Q: The target is a bacterial YbaK/prolyl-tRNA synthetase associated region.

Target sequence: MNDIYKILKDLGISFKEYNHPAVFTVEEALLHKGEIDGAKIKNLFLRNKKGDKHFLFITDAFKDIDLKKLSEVTGERKLGFASLERLQKYLKLTPGSVSPLGIINDVSKEVTILLDKELLYNNDKLNFHPNINTSTIQISKDDFYKFLRWAGNEVKEIEI

Starting minibinder: MLKELFLEFKKQFGMTEEEFNYLYDYFSKEFEKNKSEETSEETFFQHFYDEILYRLYRLRKKQ

All structures here, and all verdicts on whether binding goes up, goes down or holds, are computed rather than measured.

What happens in the first step, with the binder replacements Y26->D and H47->I?

A: Predicted affinity falls sharply, and the model cannot place the binder reliably. H47 lies against target L44 and F81 and hydrogen-bonds to the backbone of target F45, which an isoleucine side chain cannot do. Y26 only grazes target D64, but aspartate there would bring like charges together. Either could be responsible, and the starting design remains the template.

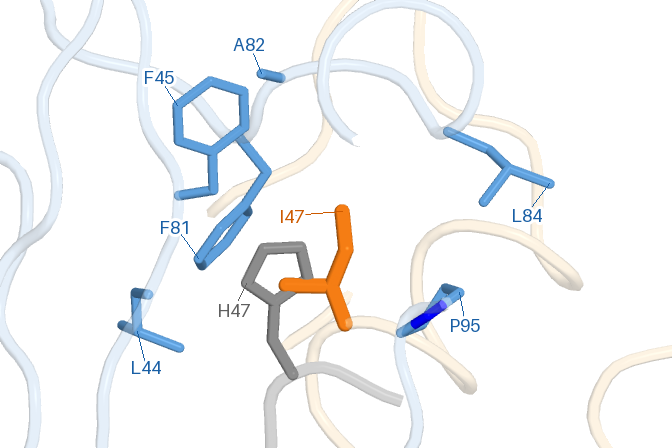
H47->I near target L44, F45 and F81, with the old side chain gray, the new one orange and target residues blue. Each close-up shows one of several predicted models, with close polar atoms joined by dashes; the description keeps to bonds found in a majority of the models.

Q: What about E51->K?

A: It is predicted to weaken binding greatly, leaving no dependable pose, and is dropped. Binder E51 forms a salt bridge with target K42 and rests on target A61. Lysine probably turns that attraction into repulsion.

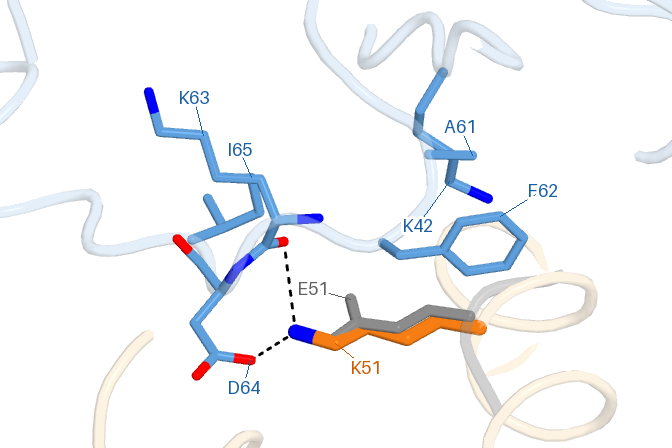
E51->K near target K42 and A61.

Q: And L53->K with Y54->L?

A: The predicted effect is positive, so both enter the template. Position 53 has no lasting contact before or after. Tyrosine 54 spans target K40, A61 and F62, whereas leucine keeps only F62, a suitable hydrophobic partner. Binder Y26 gains a hydrogen bond to target D64 as binder K33 loses its salt bridge there. These contacts do not clearly explain the gain.

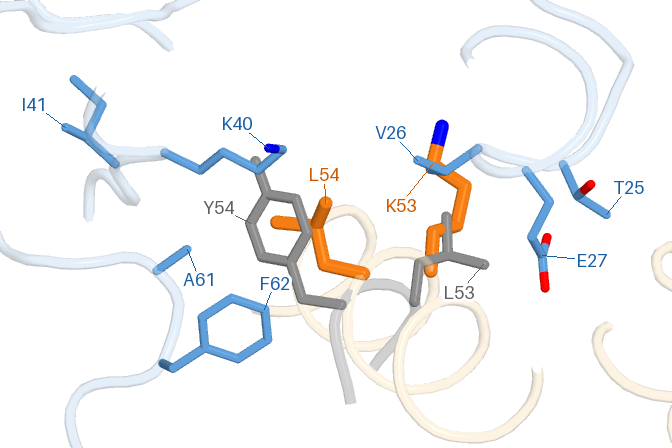
Y54->L and L53->K near target T25, K40, A61 and F62.

Q: Next come F13->A and R60->Q.

A: Predicted affinity is essentially unchanged, and the template stays. Neither position holds the target in this pose, with either side chain. Target D64 merely switches partners, from binder Y26 back to binder K33.

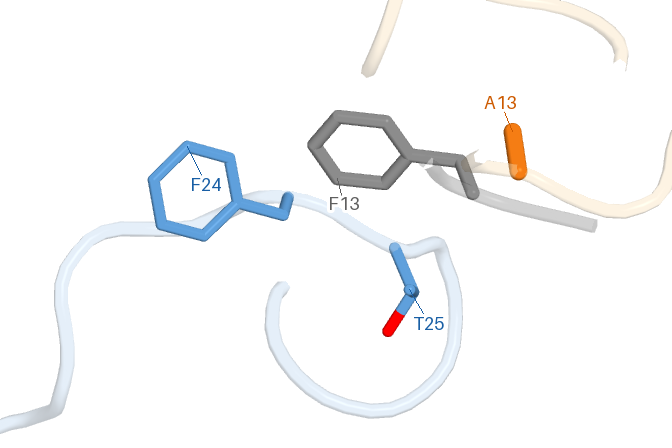
F13->A near target F24 and T25.

Q: What do K33->E and L54->R do?

A: The binder is less likely to bind, by the model, and neither is kept. Its K33 hydrogen-bonds to the backbone of target I65, while glutamate makes no lasting contact, perhaps because target D64 and D66 repel it. Arginine 54 still meets target F62 but also brings positive charge against target K40. Both could contribute.

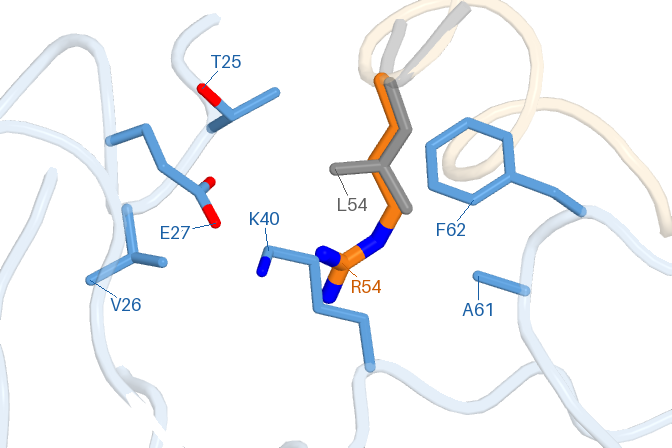
L54->R near target K40 and F62.

Q: How do Y26->K, E41->P and H47->Q fare?

A: Predicted affinity rises, and all three join the template. Lysine 26 makes a salt bridge with target D64 in place of tyrosine's hydrogen bond. Glutamine 47 gives up packing on target L44 and F81 but hydrogen-bonds to the backbone of both F45 and A82, as its amide is well suited to do. Position 41 stays out of contact.

Binder K33 also moves to a salt bridge with target D66, and binder E30 takes over bonding to the target's I65 backbone. Better polar pairing plausibly explains the gain, though no single replacement can be credited.

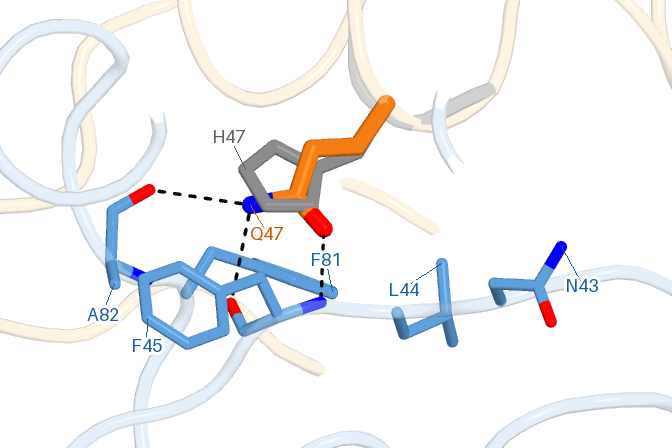
H47->Q near target L44, F45, F81 and A82.

Q: What follows from N34->K, E51->G and Y57->R?

A: The predicted effect is strongly negative, with no reliable pose, so the template stands. Binder N34 hydrogen-bonds to the backbone of target I65 and L67 and packs against them and F81, a fit lysine is unlikely to copy. Glycine 51 cannot pair with target K42 and may loosen the helix. Y57 lies on target E27, E28 and L31, but arginine's own effect there cannot be separated out.

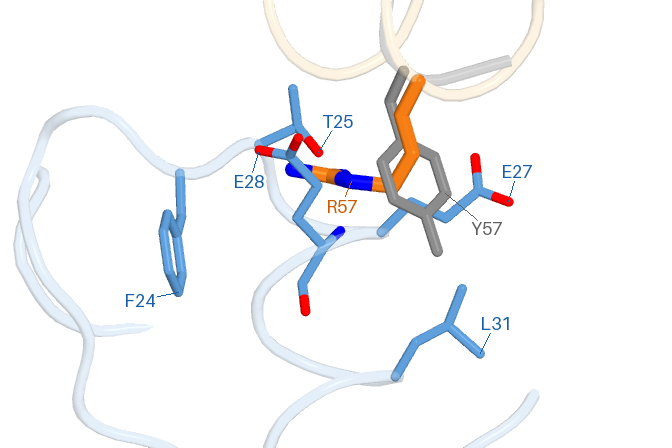
Y57->R, laid onto the earlier design's pose, near target E27, E28 and L31.

Q: And Q46->N, F48->L and K53->Q?

A: Predicted binding holds about level, and none is adopted. Asparagine 46 keeps glutamine's contacts with target L84 and P95. Leucine 48 retains only target I65, where phenylalanine also reaches L44 and F81. Position 53 trades target A22, V23 and T25 for target L30 and K33, and binder D50 gains a salt bridge to that lysine. Gains and losses may cancel.

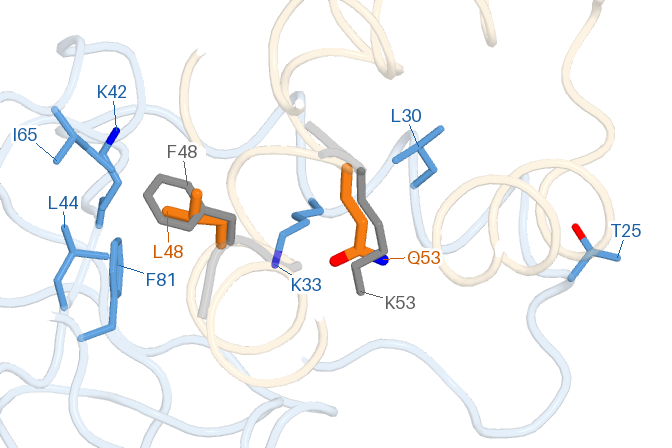
F48->L and K53->Q near target L30, K33, L44, I65 and F81.

Q: Does E17->Q matter?

A: Predicted affinity stays about the same, as neither side chain engages the target. The template keeps E17.

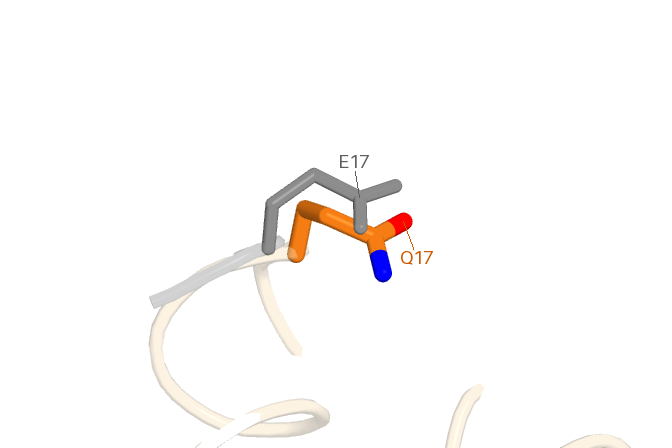
E17->Q, with no target residue close enough to draw.

Q: What about K33->N with Q46->V?

A: The pair is predicted to weaken binding and is set aside. Binder K33 packs against target D66 and forms a salt bridge with it; the shorter, neutral asparagine does neither. Valine 46 still touches target L84 and P95, so the lost charge pair is the likelier cause.

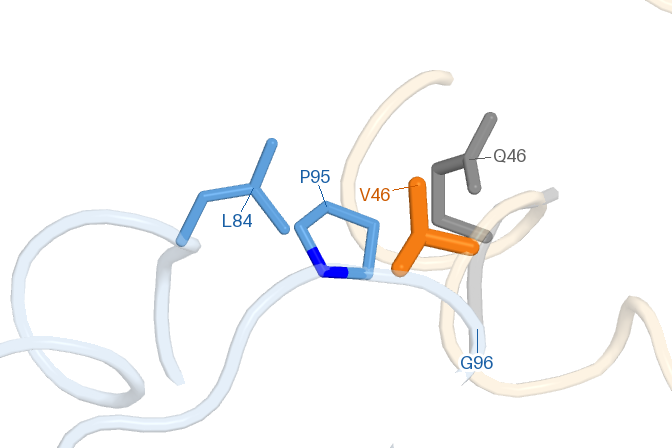
Q46->V near target L84 and P95.

Q: Then E37->P and D50->N?

A: The predicted effect is neutral, and the template is unchanged. Binder loop position 37 stays off the target, and position 50 only brushes target G96 and H129 as either residue. Binder Y57 slides from target E27 and E28 to L30, with no evident net benefit.

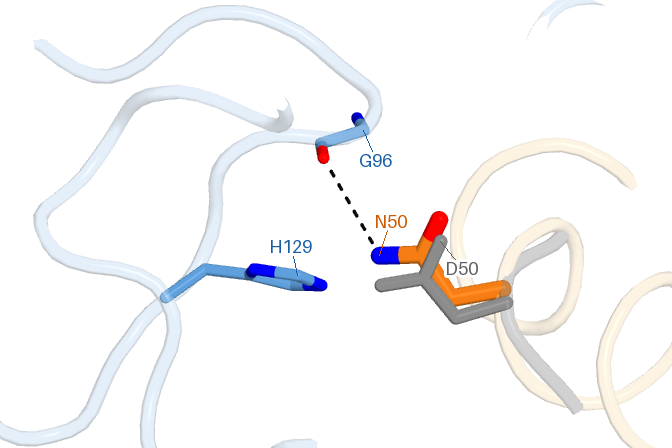
D50->N near target G96 and H129.

Q: And D50->N paired with K3->R?

A: Again predicted affinity barely moves, and neither is kept. Binder position 3 makes no lasting contact and position 50 remains marginal, so its charge seems unimportant here.

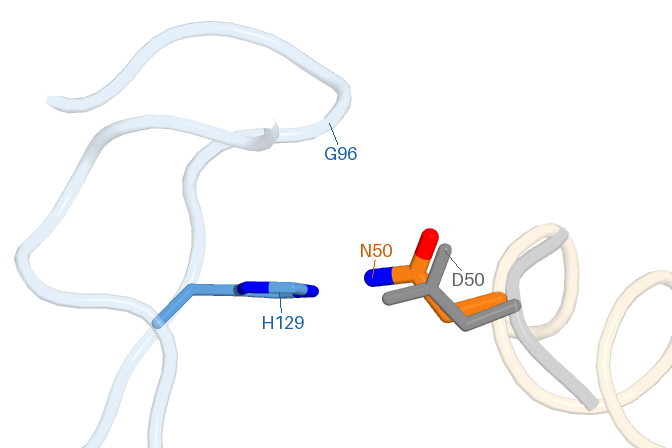
D50->N beside target G96 and H129.

Q: What comes of N34->T and F48->W?

A: Predicted affinity is far lower, no convincing pose emerges, and both are discarded. Threonine is probably too short to repeat N34's hydrogen bonds to the backbone of target I65 and L67. Tryptophan may crowd the space F48 fills among target L44, I65 and F81. Either could disrupt this shared patch.

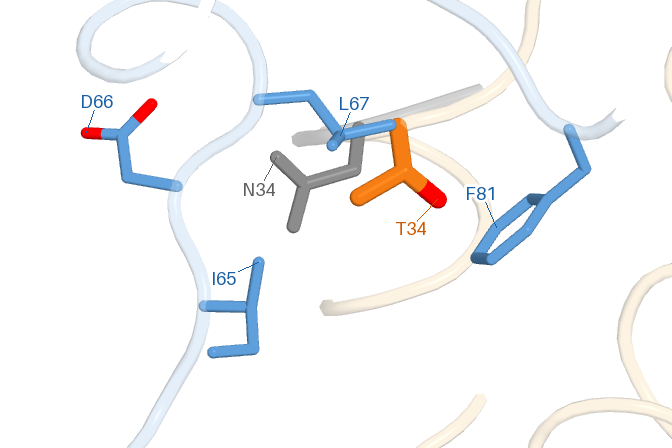
N34->T near target I65, L67 and F81.

Q: How about Y57->E?

A: This replacement is predicted to strengthen binding and becomes part of the template. Tyrosine lies on target E27, E28 and L31, whereas glutamate packs against target F24. Binder L56 now meets target V23, and binder R60 hydrogen-bonds to the F24 backbone and touches target V26. Losing the bulky ring, or moving away from the target's glutamates, may let this end of the helix settle against the V23 to V26 stretch.

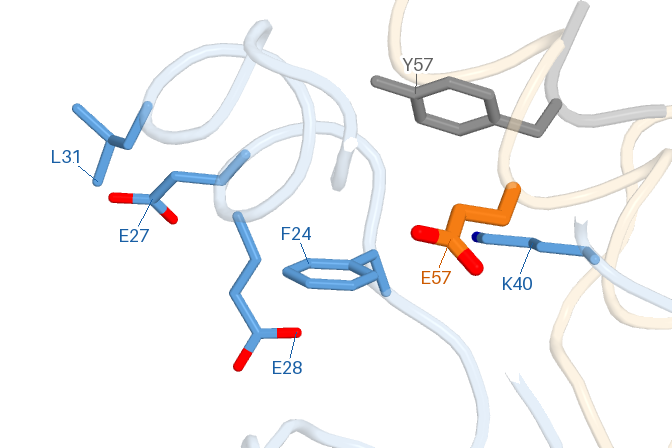
Y57->E near target F24, E27, E28 and L31.

Q: What does Q46->V do by itself?

A: It leaves predicted binding about where it is, and Q46 stays. Both side chains pack on target L84 and P95. That supports K33->N as the cause of the earlier loss, although the template has since changed.

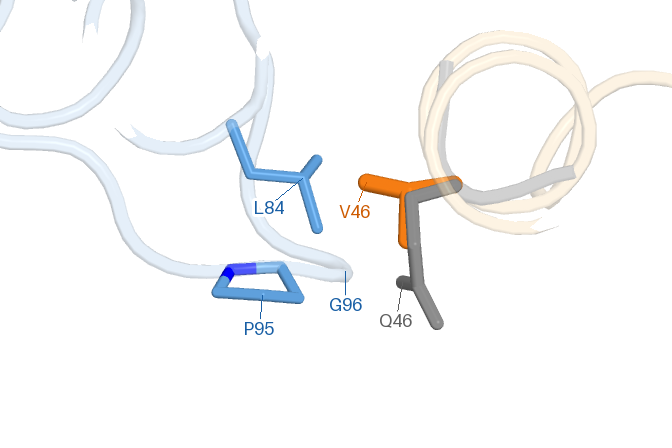
Q46->V beside target L84 and P95.

Q: And F13->H, E30->L and F48->S?

A: Predicted affinity falls, so none carries forward. Histidine 13 loses the contact F13 now has with target V23. Leucine 30 removes a like-charge pairing with target D64, but also the hydrogen bond to the target's I65 backbone. Small, polar serine 48 abandons target L44, I65 and F81. Any of these losses could matter.

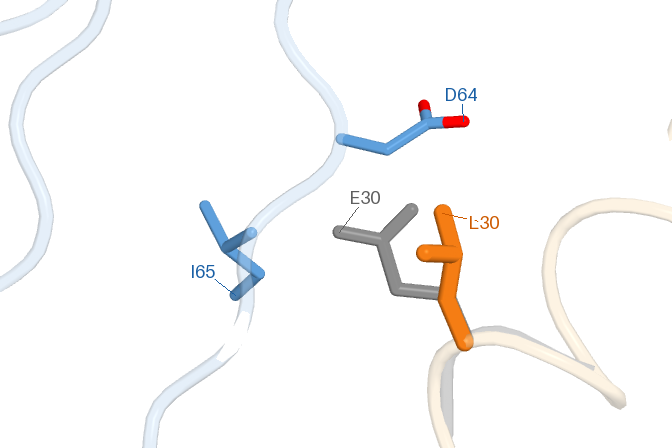
E30->L near target D64 and I65.

Q: What if F13->H is made alone?

A: The predicted effect is negative, and the template keeps F13. Target V23 loses contact with this position and with binder K53 and L56, while binder E57 leaves target F24. Phenylalanine seems to support a hydrophobic cluster that the more polar histidine cannot. Alanine is tolerated in the earlier step, but in a pose where F13 has no such contact.

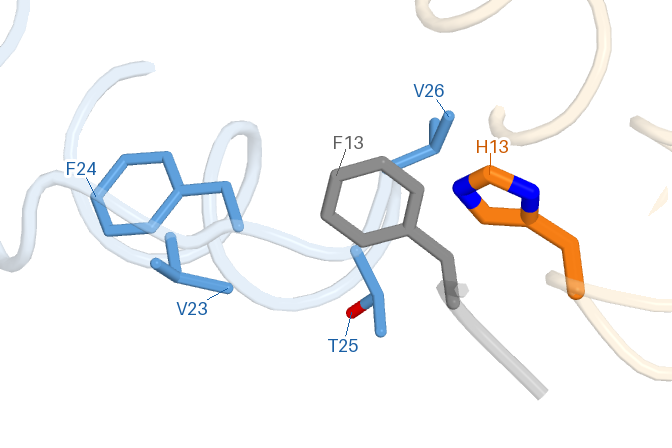
F13->H near target V23 and F24.

Q: What about E51->D, R55->Y and R60->Q?

A: The binder is much less likely to bind, by the model, and all three are dropped. The pose shifts. Aspartate 51 keeps the salt bridge to target K42 but no longer reaches A61. Tyrosine 55, like arginine, packs on target F62 and bonds to its backbone. Glutamine 60 loses arginine's hold on target F24, T25 and V26, and neighboring contacts with V23 disappear.

R60->Q may cost more now that R60 engages the target, or the shorter acid may pull the helix out of place; this step cannot distinguish them.

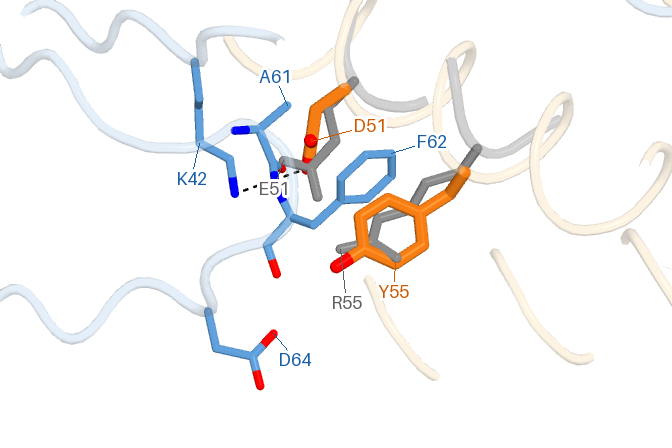
E51->D and R55->Y near target K42, A61 and F62.

Q: And M15->L with K35->Q?

A: There is no appreciable change in predicted affinity, and the template stays. Both sit in binder loops without lasting target contact, before or after. Small shifts elsewhere, including a salt bridge between binder E57 and target K40, bring no net gain.

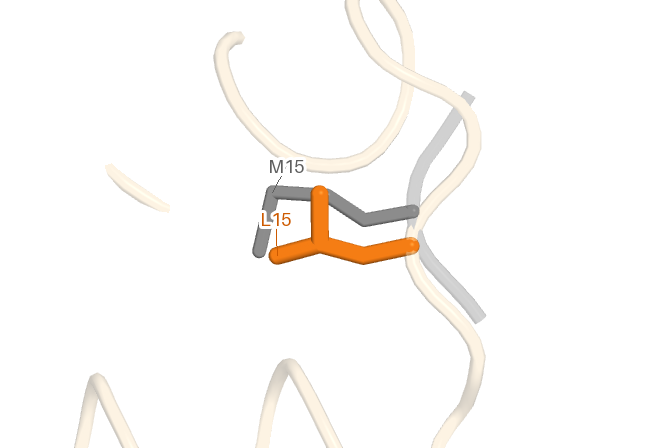
M15->L, with no target residue near enough to draw.

Q: Which design comes out best overall?

A: The template carrying Y26->K, E41->P, H47->Q, L53->K, Y54->L and Y57->E. Its predicted affinity is far higher than the starting design's, and its modelled interface is confident.

Final sequence: MLKELFLEFKKQFGMTEEEFNYLYDKFSKEFEKNKSEETSPETFFQQFYDEIKLRLERLRKKQ

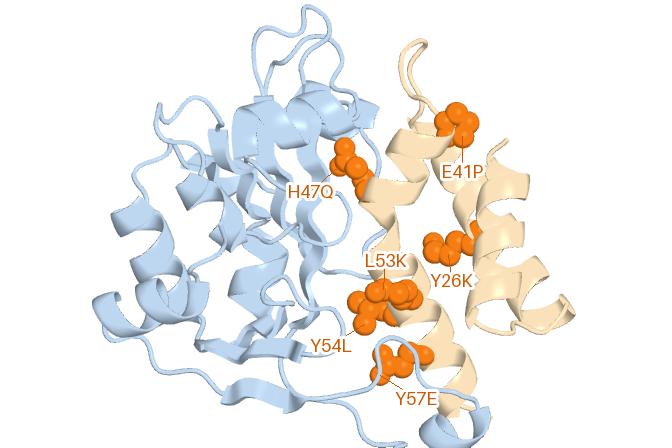
The final complex, with the target pale blue, the binder pale orange and side chains that differ from the start as orange spheres.

Q: What does this target want from a binder?

A: The predictions favor glutamate at binder position 51 facing target K42, and lysines at 26 and 33 facing target D64 and D66. They favor amides at 34 and 47, bonding to the target backbone at I65 and L67 and at F45 and A82. Hydrophobic packing comes from binder F48 on target L44, I65 and F81, and from binder L54, flanked by R55 and R58, on target F62. Binder F13, L56, E57 and R60 hold the target's V23 to V26 stretch, with glutamate preferred to tyrosine at 57. Positions 46 and 50 tolerate the replacements tried.

The clearest things to avoid in the binder are lysine at 51 and, once the V23 contact forms, histidine at 13. With less certainty, because the replacements come in groups, the predictions also disfavor losing the positive charge at 33, replacing N34, and putting a very small or very large side chain at 48.